# Editing a nanobody against a tail assembly chaperone

The target is a tail assembly chaperone, or possibly one domain of it, and the binder is a nanobody (VHH).

Target sequence: MARLTLEQTHQELGIGSYVEKPIRYRDKNGNEAGGEVLILIASHDEIVKAPDVWKLKNKAELTIDQLKKALIFLTVYHEEGEKFFPTVEDTGRLSSEVIEALYKAADEVLDFSGKNSISNQTMSSGASSSSMELAEEQ

Starting nanobody: QVQLQESGGGLVQPGGSLRLSCAASGFTSNDYFLSWVRQAPGEGREWVSSITISFGLTYYADSVKGRFTIARDNVKNTLYLLMDSLKSDDTAVYYCARGVSMNKPDSWGQGTQVTVSS

The predicted pose of the binder on its target:
Amino acid sequence: MARLTLEQTHQELGIGSYVEKPIRYRDKNGNEAGGEVLILIASHDEIVKAPDVWKLKNKAELTIDQLKKALIFLTVYHEEGEKFFPTVEDTGRLSSEVIEALYKAADEVLDFSGKNSISNQTMSSGASSSSMELAEEQ
Amino acid sequence: QVQLQESGGGLVQPGGSLRLSCAASGFTSNDYFLSWVRQAPGEGREWVSSITISFGLTYYADSVKGRFTIARDNVKNTLYLLMDSLKSDDTAVYYCARGVSMNKPDSWGQGTQVTVSS
Repeated sequence: MARLTLEQTHQELGIGSYVEKPIRYRDKNGNEAGGEVLILIASHDEIVKAPDVWKLKNKAELTIDQLKKALIFLTVYHEEGEKFFPTVEDTGRLSSEVIEALYKAADEVLDFSGKNSISNQTMSSGASSSSMELAEEQ
Repeated sequence: QVQLQESGGGLVQPGGSLRLSCAASGFTSNDYFLSWVRQAPGEGREWVSSITISFGLTYYADSVKGRFTIARDNVKNTLYLLMDSLKSDDTAVYYCARGVSMNKPDSWGQGTQVTVSS
């Protein structure tokens, strides 16, 4: 393997580019509906700072719901440069099913959970200290 | 039902290190923070650190930032708190907790005692 550089690694990760993801949900009649969104590949610092959009005075009061909404607000786009949600408050205007679908799509691209991380995979003898994280409780 | 059980507490000298463990089971959802909260003698509970189950993002109280590290082993369902550079005012019972926010747990364990004394 070649010695890594910051610039090559940043380029290979595609920070600032978009990945198209399908979204499916049930419409008001119970029929399948859907389309596609773009997911912005955000940097680590952008992900960590996402909850700042709520401007909480006490960060310890951040809820999981607020965290998920901040992440999809930051990363989900209708078109390149055009966020799917105009404001973070708009993340509350859709059904829980759609919000979860958007979150799952973003997680597939950005791997918020770390489930797909190469460093978390279990290896045979000779590997680093074992973590058996090929299946994740959800 | 959610079960949380802490271990790894003990007596250490100032400047020393400890690793706390919390065996965590019974989760039906990953939409929670896992947290360490501590309670010194005669005081209220103080939030120490949190990690998201589904995001792996970590948060620390200012009083422990740079000295403590929260981590989770998803295979063993174990939460850790690695404590370095311990001071006498870190003496407390340390609780593992779960909740939808970092400072309002809905479940916690029985606690493990950490004593920092020369």

The site centres on target residues A60 to K68, a partly helical stretch that includes the hydrophobic L62, I64 and L67, with the target's Y103 and F112 nearby. At the start, the binder's CDR3 makes backbone hydrogen bonds to this stretch, while CDR1 and CDR2 supply side-chain contacts. Numbering is sequential along each chain and follows no antibody scheme.

All structures and outcomes here are computed, not measured. Each step edits the incumbent, the best design so far.

## 1. S101A

The S101A variant shows better predicted binding and becomes the incumbent. In CDR3, the serine rests against target T63, whereas alanine only grazes target A60 to T63. The pose shifts, and binder M102 gains a backbone hydrogen bond with target L62. The smaller side chain may let the two backbones pair more closely.

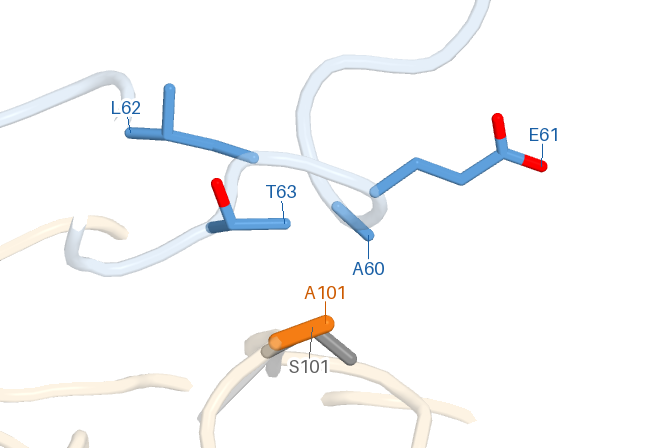
S101A beside target A60, E61, L62 and T63, with the old side chain gray, the new one orange and target residues blue. Here and below, any dashes link polar atoms that lie close in one sampled model; the text goes by what most predictions agree on, which may be fewer bonds.

## 2. G56Y

What G56Y produces is essentially unaltered predicted binding, so the incumbent stays. The CDR2 glycine lightly touches target F112 and E136, and the tyrosine hydrogen-bonds to target N120. Binder L57 picks up target V48, but binder F55 loses target K68, so gains and losses may cancel.

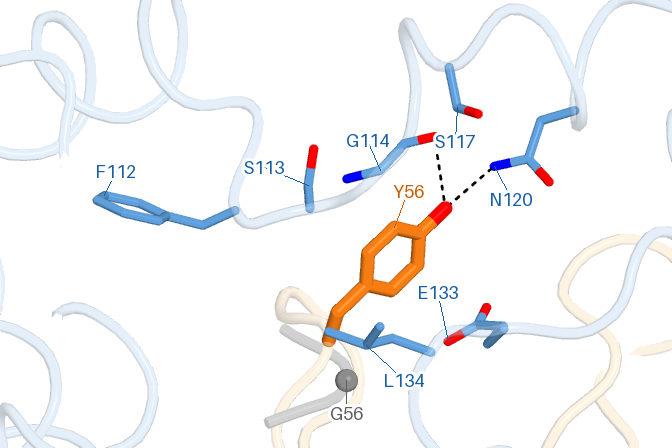
G56Y with target F112, S113, N120 and nearby residues.

## 3. F33L

Modelled engagement of the target by the F33L variant wanes sharply, and the edit is dropped. In CDR1, F33 lies against target L62, T63, I64 and L67. The leucine variant cannot be placed reliably. Leucine is also hydrophobic, which suggests that this patch needs the breadth or flat shape of the phenyl ring as well.

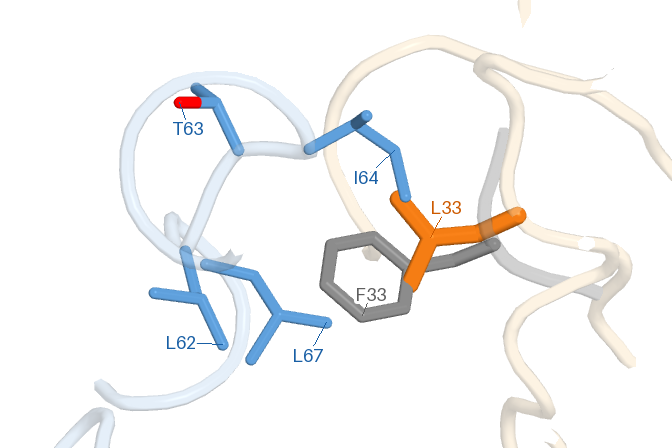
F33L with target L62, T63, I64 and L67.

## 4. A101Y

For A101Y, the computed call is worse, and alanine stays. Tyrosine replaces light CDR3 contact along target A60 to T63 with packing against T63. Serine also packs there and also trails alanine, so a small nonpolar residue seems to serve this position better than added contact does.

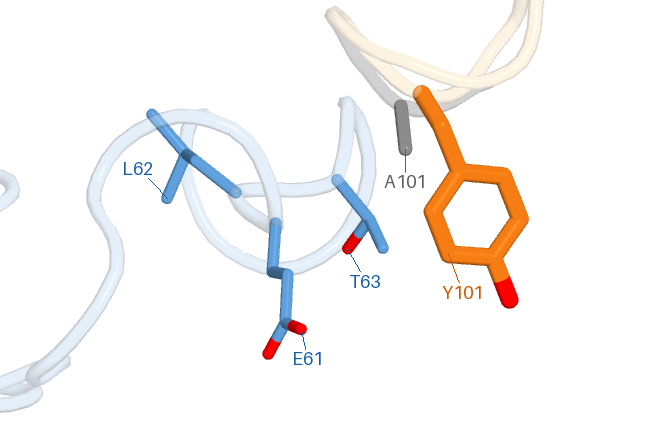
A101Y with target E61, L62 and T63.

## 5. T52I/G56N/N103S

The T52I/G56N/N103S variant shows poorer predicted binding and is set aside. In the incumbent's CDR2, T52 brushes target I64 and L67, and G56 brushes target F112 and E136. In CDR3, N103 lies against target A60 and E61, with a backbone hydrogen bond to A60. The variant has no dependable pose, and the loss cannot be assigned to any single edit.

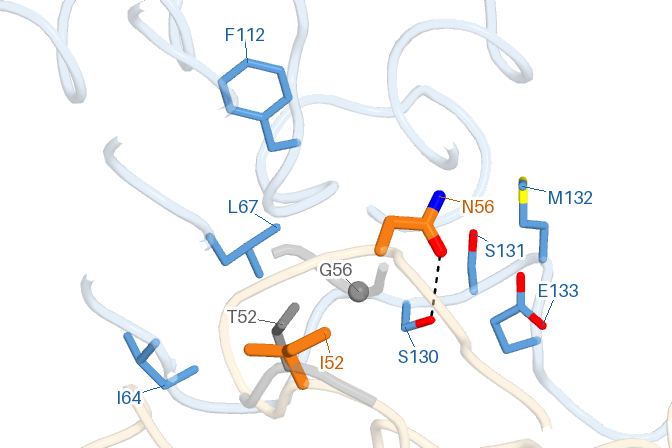
G56N and T52I with target I64, L67, F112 and S130 to E133.

## 6. D31L/Y32W/N103D

D31L/Y32W/N103D produces much weaker predicted binding and is not kept. In CDR1, leucine cannot form D31's salt bridge with target K68, and tryptophan enlarges a residue that only skims target I64. In CDR3, N103D adds a negative charge at a position next to target E61. Any of these could hurt, but the new pose is too uncertain to read.

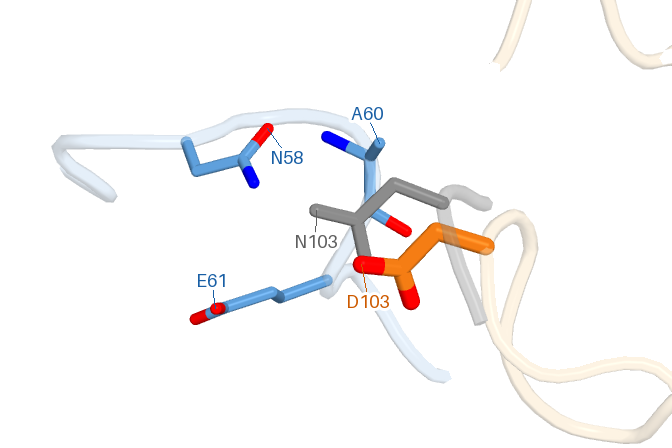
N103D with target N58, A60 and E61.

## 7. D31F

Predicted engagement by the D31F variant wanes, so aspartate remains in CDR1. D31 contacts target I64 and pairs with target K68, though it also sits near the like-charged target E100. Phenylalanine hardly reaches I64, the pose moves, and binder F55 loses its contact with K68. The salt bridge and packing appear to be worth more than relief from the repulsion.

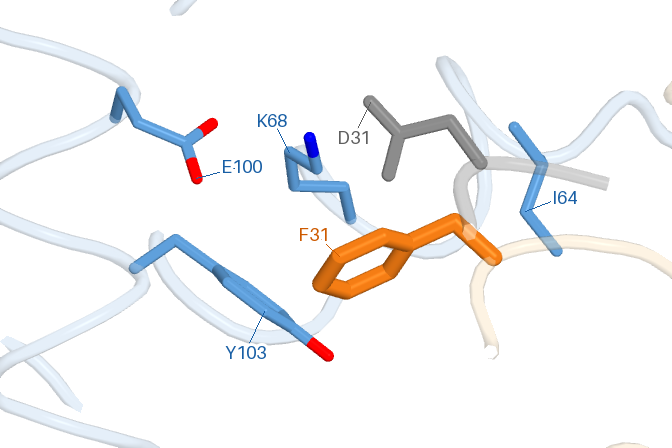
D31F with target I64, K68, E100 and Y103.

## 8. F55I

For F55I, the computed call is no real difference, and the incumbent holds. The CDR2 phenylalanine contacts target L67, K68, Y103 and F112, of which isoleucine keeps only F112. In the shifted pose, binder Y59 meets target L62. Either this compensates, or the ring contributes less than its contacts suggest.

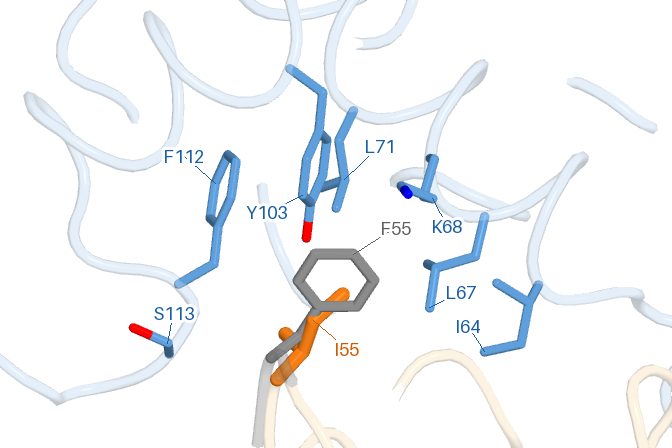
F55I with target L67, K68, Y103, F112 and nearby residues.

## 9. T58Q

The T58Q variant shows about the same predicted binding and is not adopted. This CDR2 position trades a glancing contact with target Q138 for one with target V48 as the pose shifts. Neither side chain is closely engaged, which probably explains the tolerance.

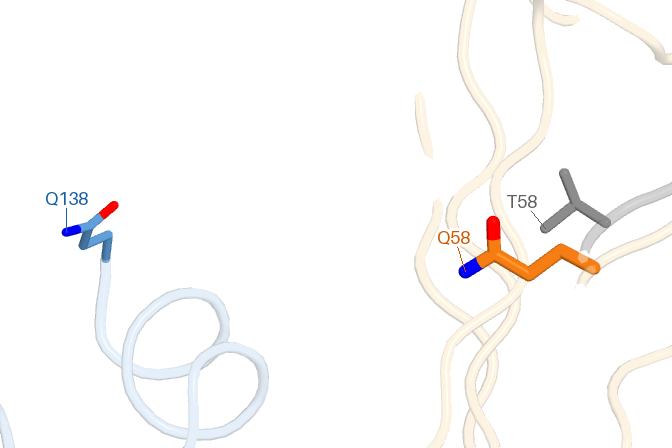
T58Q with target Q138.

## 10. M102W

What M102W produces is far weaker predicted binding, so methionine stays. In CDR3, M102 both packs against target A60 and L62 and forms backbone hydrogen bonds with them. No reliable pose emerges with tryptophan. Its rigid, bulky ring may be unable to fit where the flexible methionine lies.

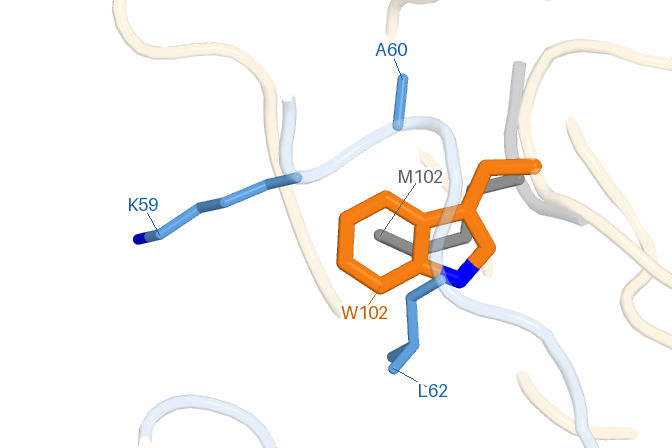
M102W with target K59, A60 and L62.

## 11. G56N

Modelled engagement by the G56N variant persists about unchanged, and glycine is retained. Asparagine rests on target A135, in place of faint contacts with target F112 and E136. Together with step 2, this marks a permissive CDR2 position. It also suggests that the loss in step 5 comes from the other edits or from the combination.

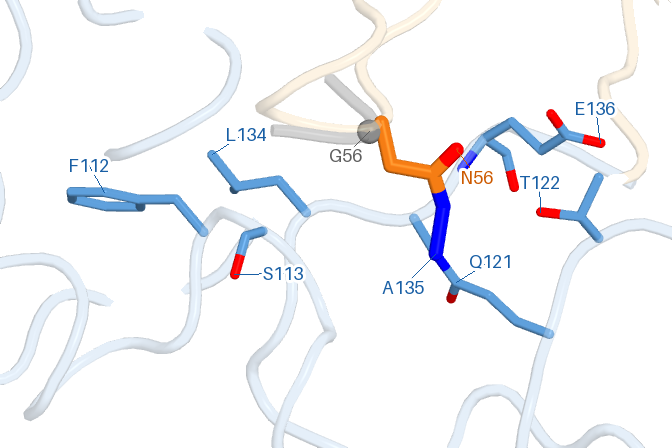
G56N with target F112, A135, E136 and nearby residues.

## 12. T52L/V100I/N103D

For T52L/V100I/N103D, the computed call is far worse, and the incumbent stays. Before the edits, binder T52 grazes target I64 and L67, while binder V100 and N103 make backbone hydrogen bonds with target I64 and A60, respectively. The variant's placement is uncertain. N103D also appears in step 6, so repulsion from target E61 is plausible, but neither step isolates it.

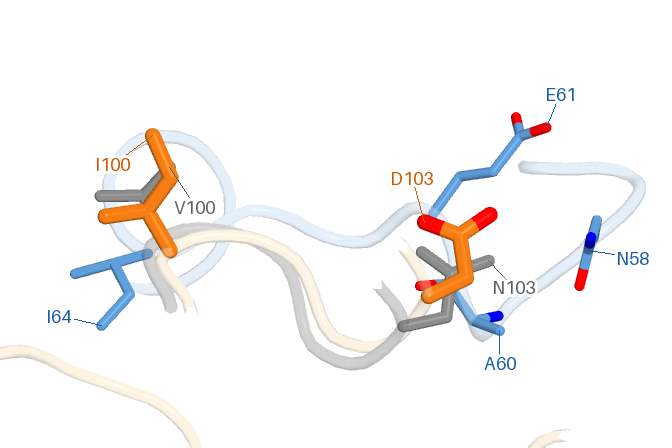
N103D and V100I with target N58, A60, E61 and I64.

## 13. F33H

The F33H variant shows much poorer predicted binding and is discarded, with no trustworthy pose to inspect. Histidine keeps a flat ring at the CDR1 position facing target L62, T63, I64 and L67, but it is smaller and more polar. Taken with F33L, this suggests that the patch wants both a broad ring and a hydrophobic surface.

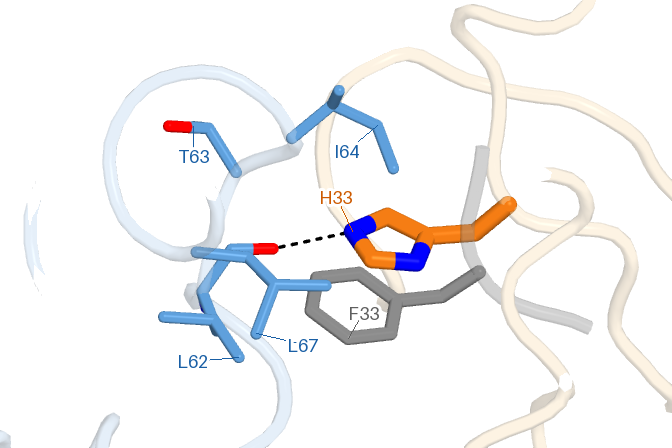
F33H with target L62, T63, I64 and L67.

## 14. N103G

N103G produces tighter predicted binding and joins S101A in the incumbent. Glycine gives up the asparagine's packing against target A60 and E61 but keeps the backbone hydrogen bond to A60. The pose shifts, bringing binder framework residues A71 and L82 against target M132. The backbone seems to be what matters at this CDR3 position, and glycine's flexibility may help the loop settle.

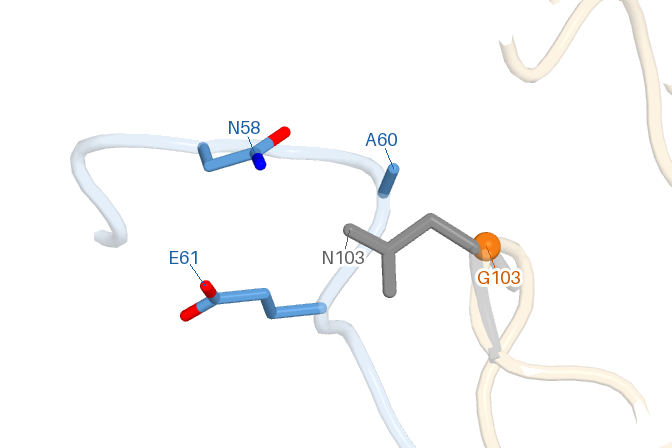
N103G with target N58, A60 and E61.

## 15. F55V/Y59M/A101Y

Predicted engagement by the F55V/Y59M/A101Y variant falls steeply, and none of the edits is kept. In the incumbent's CDR2, F55 contacts target Y103 and F112, and Y59 contacts target V48 and P51. Binder A101 skims target A60 to T63. The variant cannot be placed with confidence. A101Y is unfavorable alone in step 4, but each edit's share here is unknown.

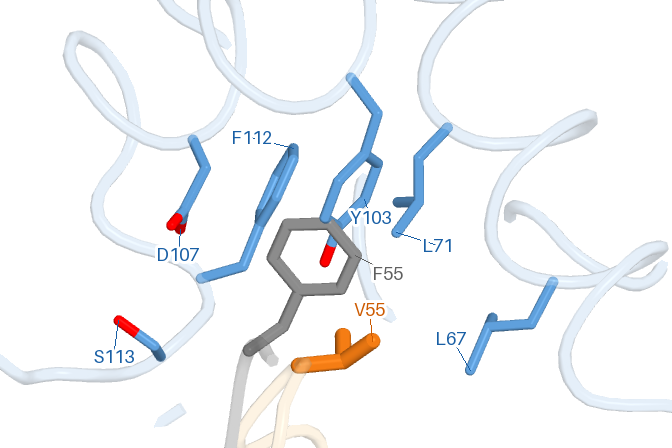
F55V with target L67, L71, Y103, F112 and nearby residues.

## 16. M102L

For M102L, the computed call is far worse, so methionine again stays. Leucine keeps the CDR3 packing against target K59, A60 and L62 and the backbone bond to L62, but loses the one to A60. As the pose shifts, binder Y59 gains target L62 and binder L82 loses target M132. These modest changes do not explain so large a drop, although with M102W they hint at a need for a slender, unbranched side chain.

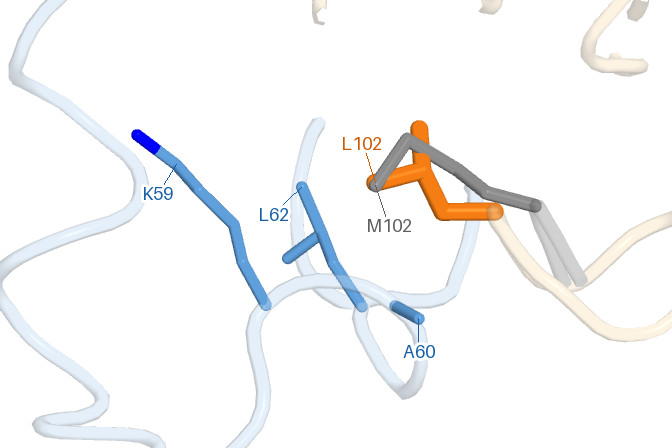
M102L with target K59, A60 and L62, the old binder laid onto the new pose.

## 17. F55G

The F55G variant shows better predicted binding and becomes the incumbent. The CDR2 ring's packing against target Y103 and F112 gives way to slight contact with target F112 and S113. The pose shifts, and binder A71 and L82 leave target M132. Lost contacts do not account for a gain. Since isoleucine is tolerated too, the ring looks dispensable, and glycine may permit a more favorable loop shape.

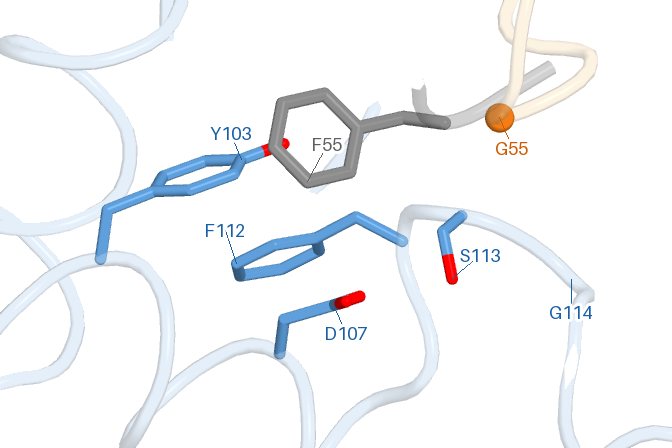
F55G with target Y103, D107, F112, S113 and G114.

## 18. T28D/N30S/T52Y

What T28D/N30S/T52Y produces is tighter predicted binding, and all three edits are carried forward. CDR1 positions 28 and 30 have no consistent target contact before or after. In CDR2, where threonine only grazes target I64 and L67, tyrosine packs against both, reaches target Y103 and F112, and hydrogen-bonds to Y103.

In the shifted pose, binder D31 regains contact with target I64 and binder G55 forms a backbone hydrogen bond with target S113, while binder M102 loses its bond to target A60. A ring tipped with a hydroxyl plausibly suits this largely hydrophobic patch, but no variant separates T52Y from its companions.

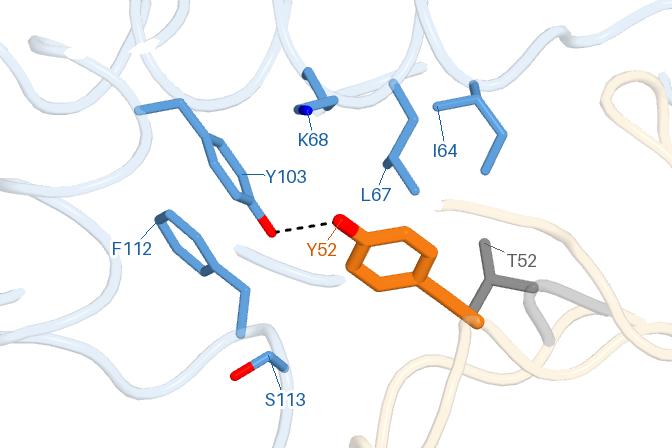
T52Y with target I64, L67, K68, Y103, F112 and S113.

## The resulting design

The best design overall carries T28D/N30S/T52Y/F55G/S101A/N103G. Its predicted binding is far better than that of the starting nanobody, and its interface is modelled with confidence.

Final sequence: QVQLQESGGGLVQPGGSLRLSCAASGFDSSDYFLSWVRQAPGEGREWVSSIYISGGLTYYADSVKGRFTIARDNVKNTLYLLMDSLKSDDTAVYYCARGVAMGKPDSWGQGTQVTVSS

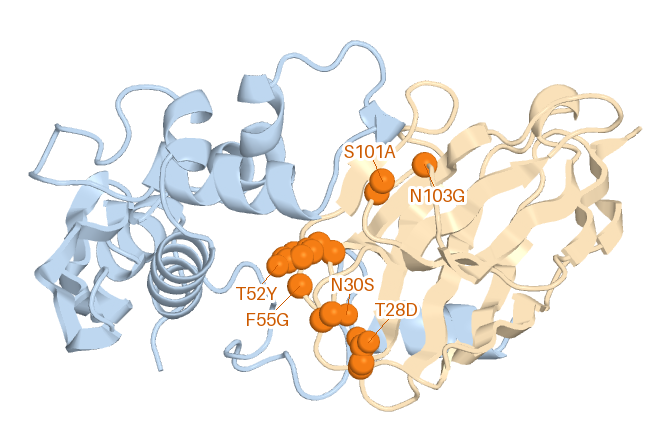
The whole final complex, with the target pale blue, the binder pale orange and side chains that differ from the start as orange spheres.

## What this target wants from a binder

The predictions favor aromatic cover for the hydrophobic surface around target I64 and L67. That means phenylalanine at binder position 33 and, on less direct evidence, tyrosine at 52. Binder L57 and Y59 extend the packing toward target I47, V48 and P51, and aspartate at binder position 31 pairs with target K68.

In CDR3, they favor backbone pairing of binder V100, M102 and G103 with target I64, L62 and A60, with the methionine flanked by small residues: alanine at 101 and glycine at 103. In CDR2, glycine is preferred at 55, while 56 and 58 tolerate the substitutions tried without benefit. The final model also has salt bridges from binder D62 to target K59 and from binder K76 to target E136, though no edit tests them.

The edits to avoid, by these predictions, are leucine or histidine at binder position 33, leucine or tryptophan at 102, tyrosine at 101 and phenylalanine at 31. Aspartate at 103 and leucine or isoleucine at 52 are suspect, but appear only in combinations.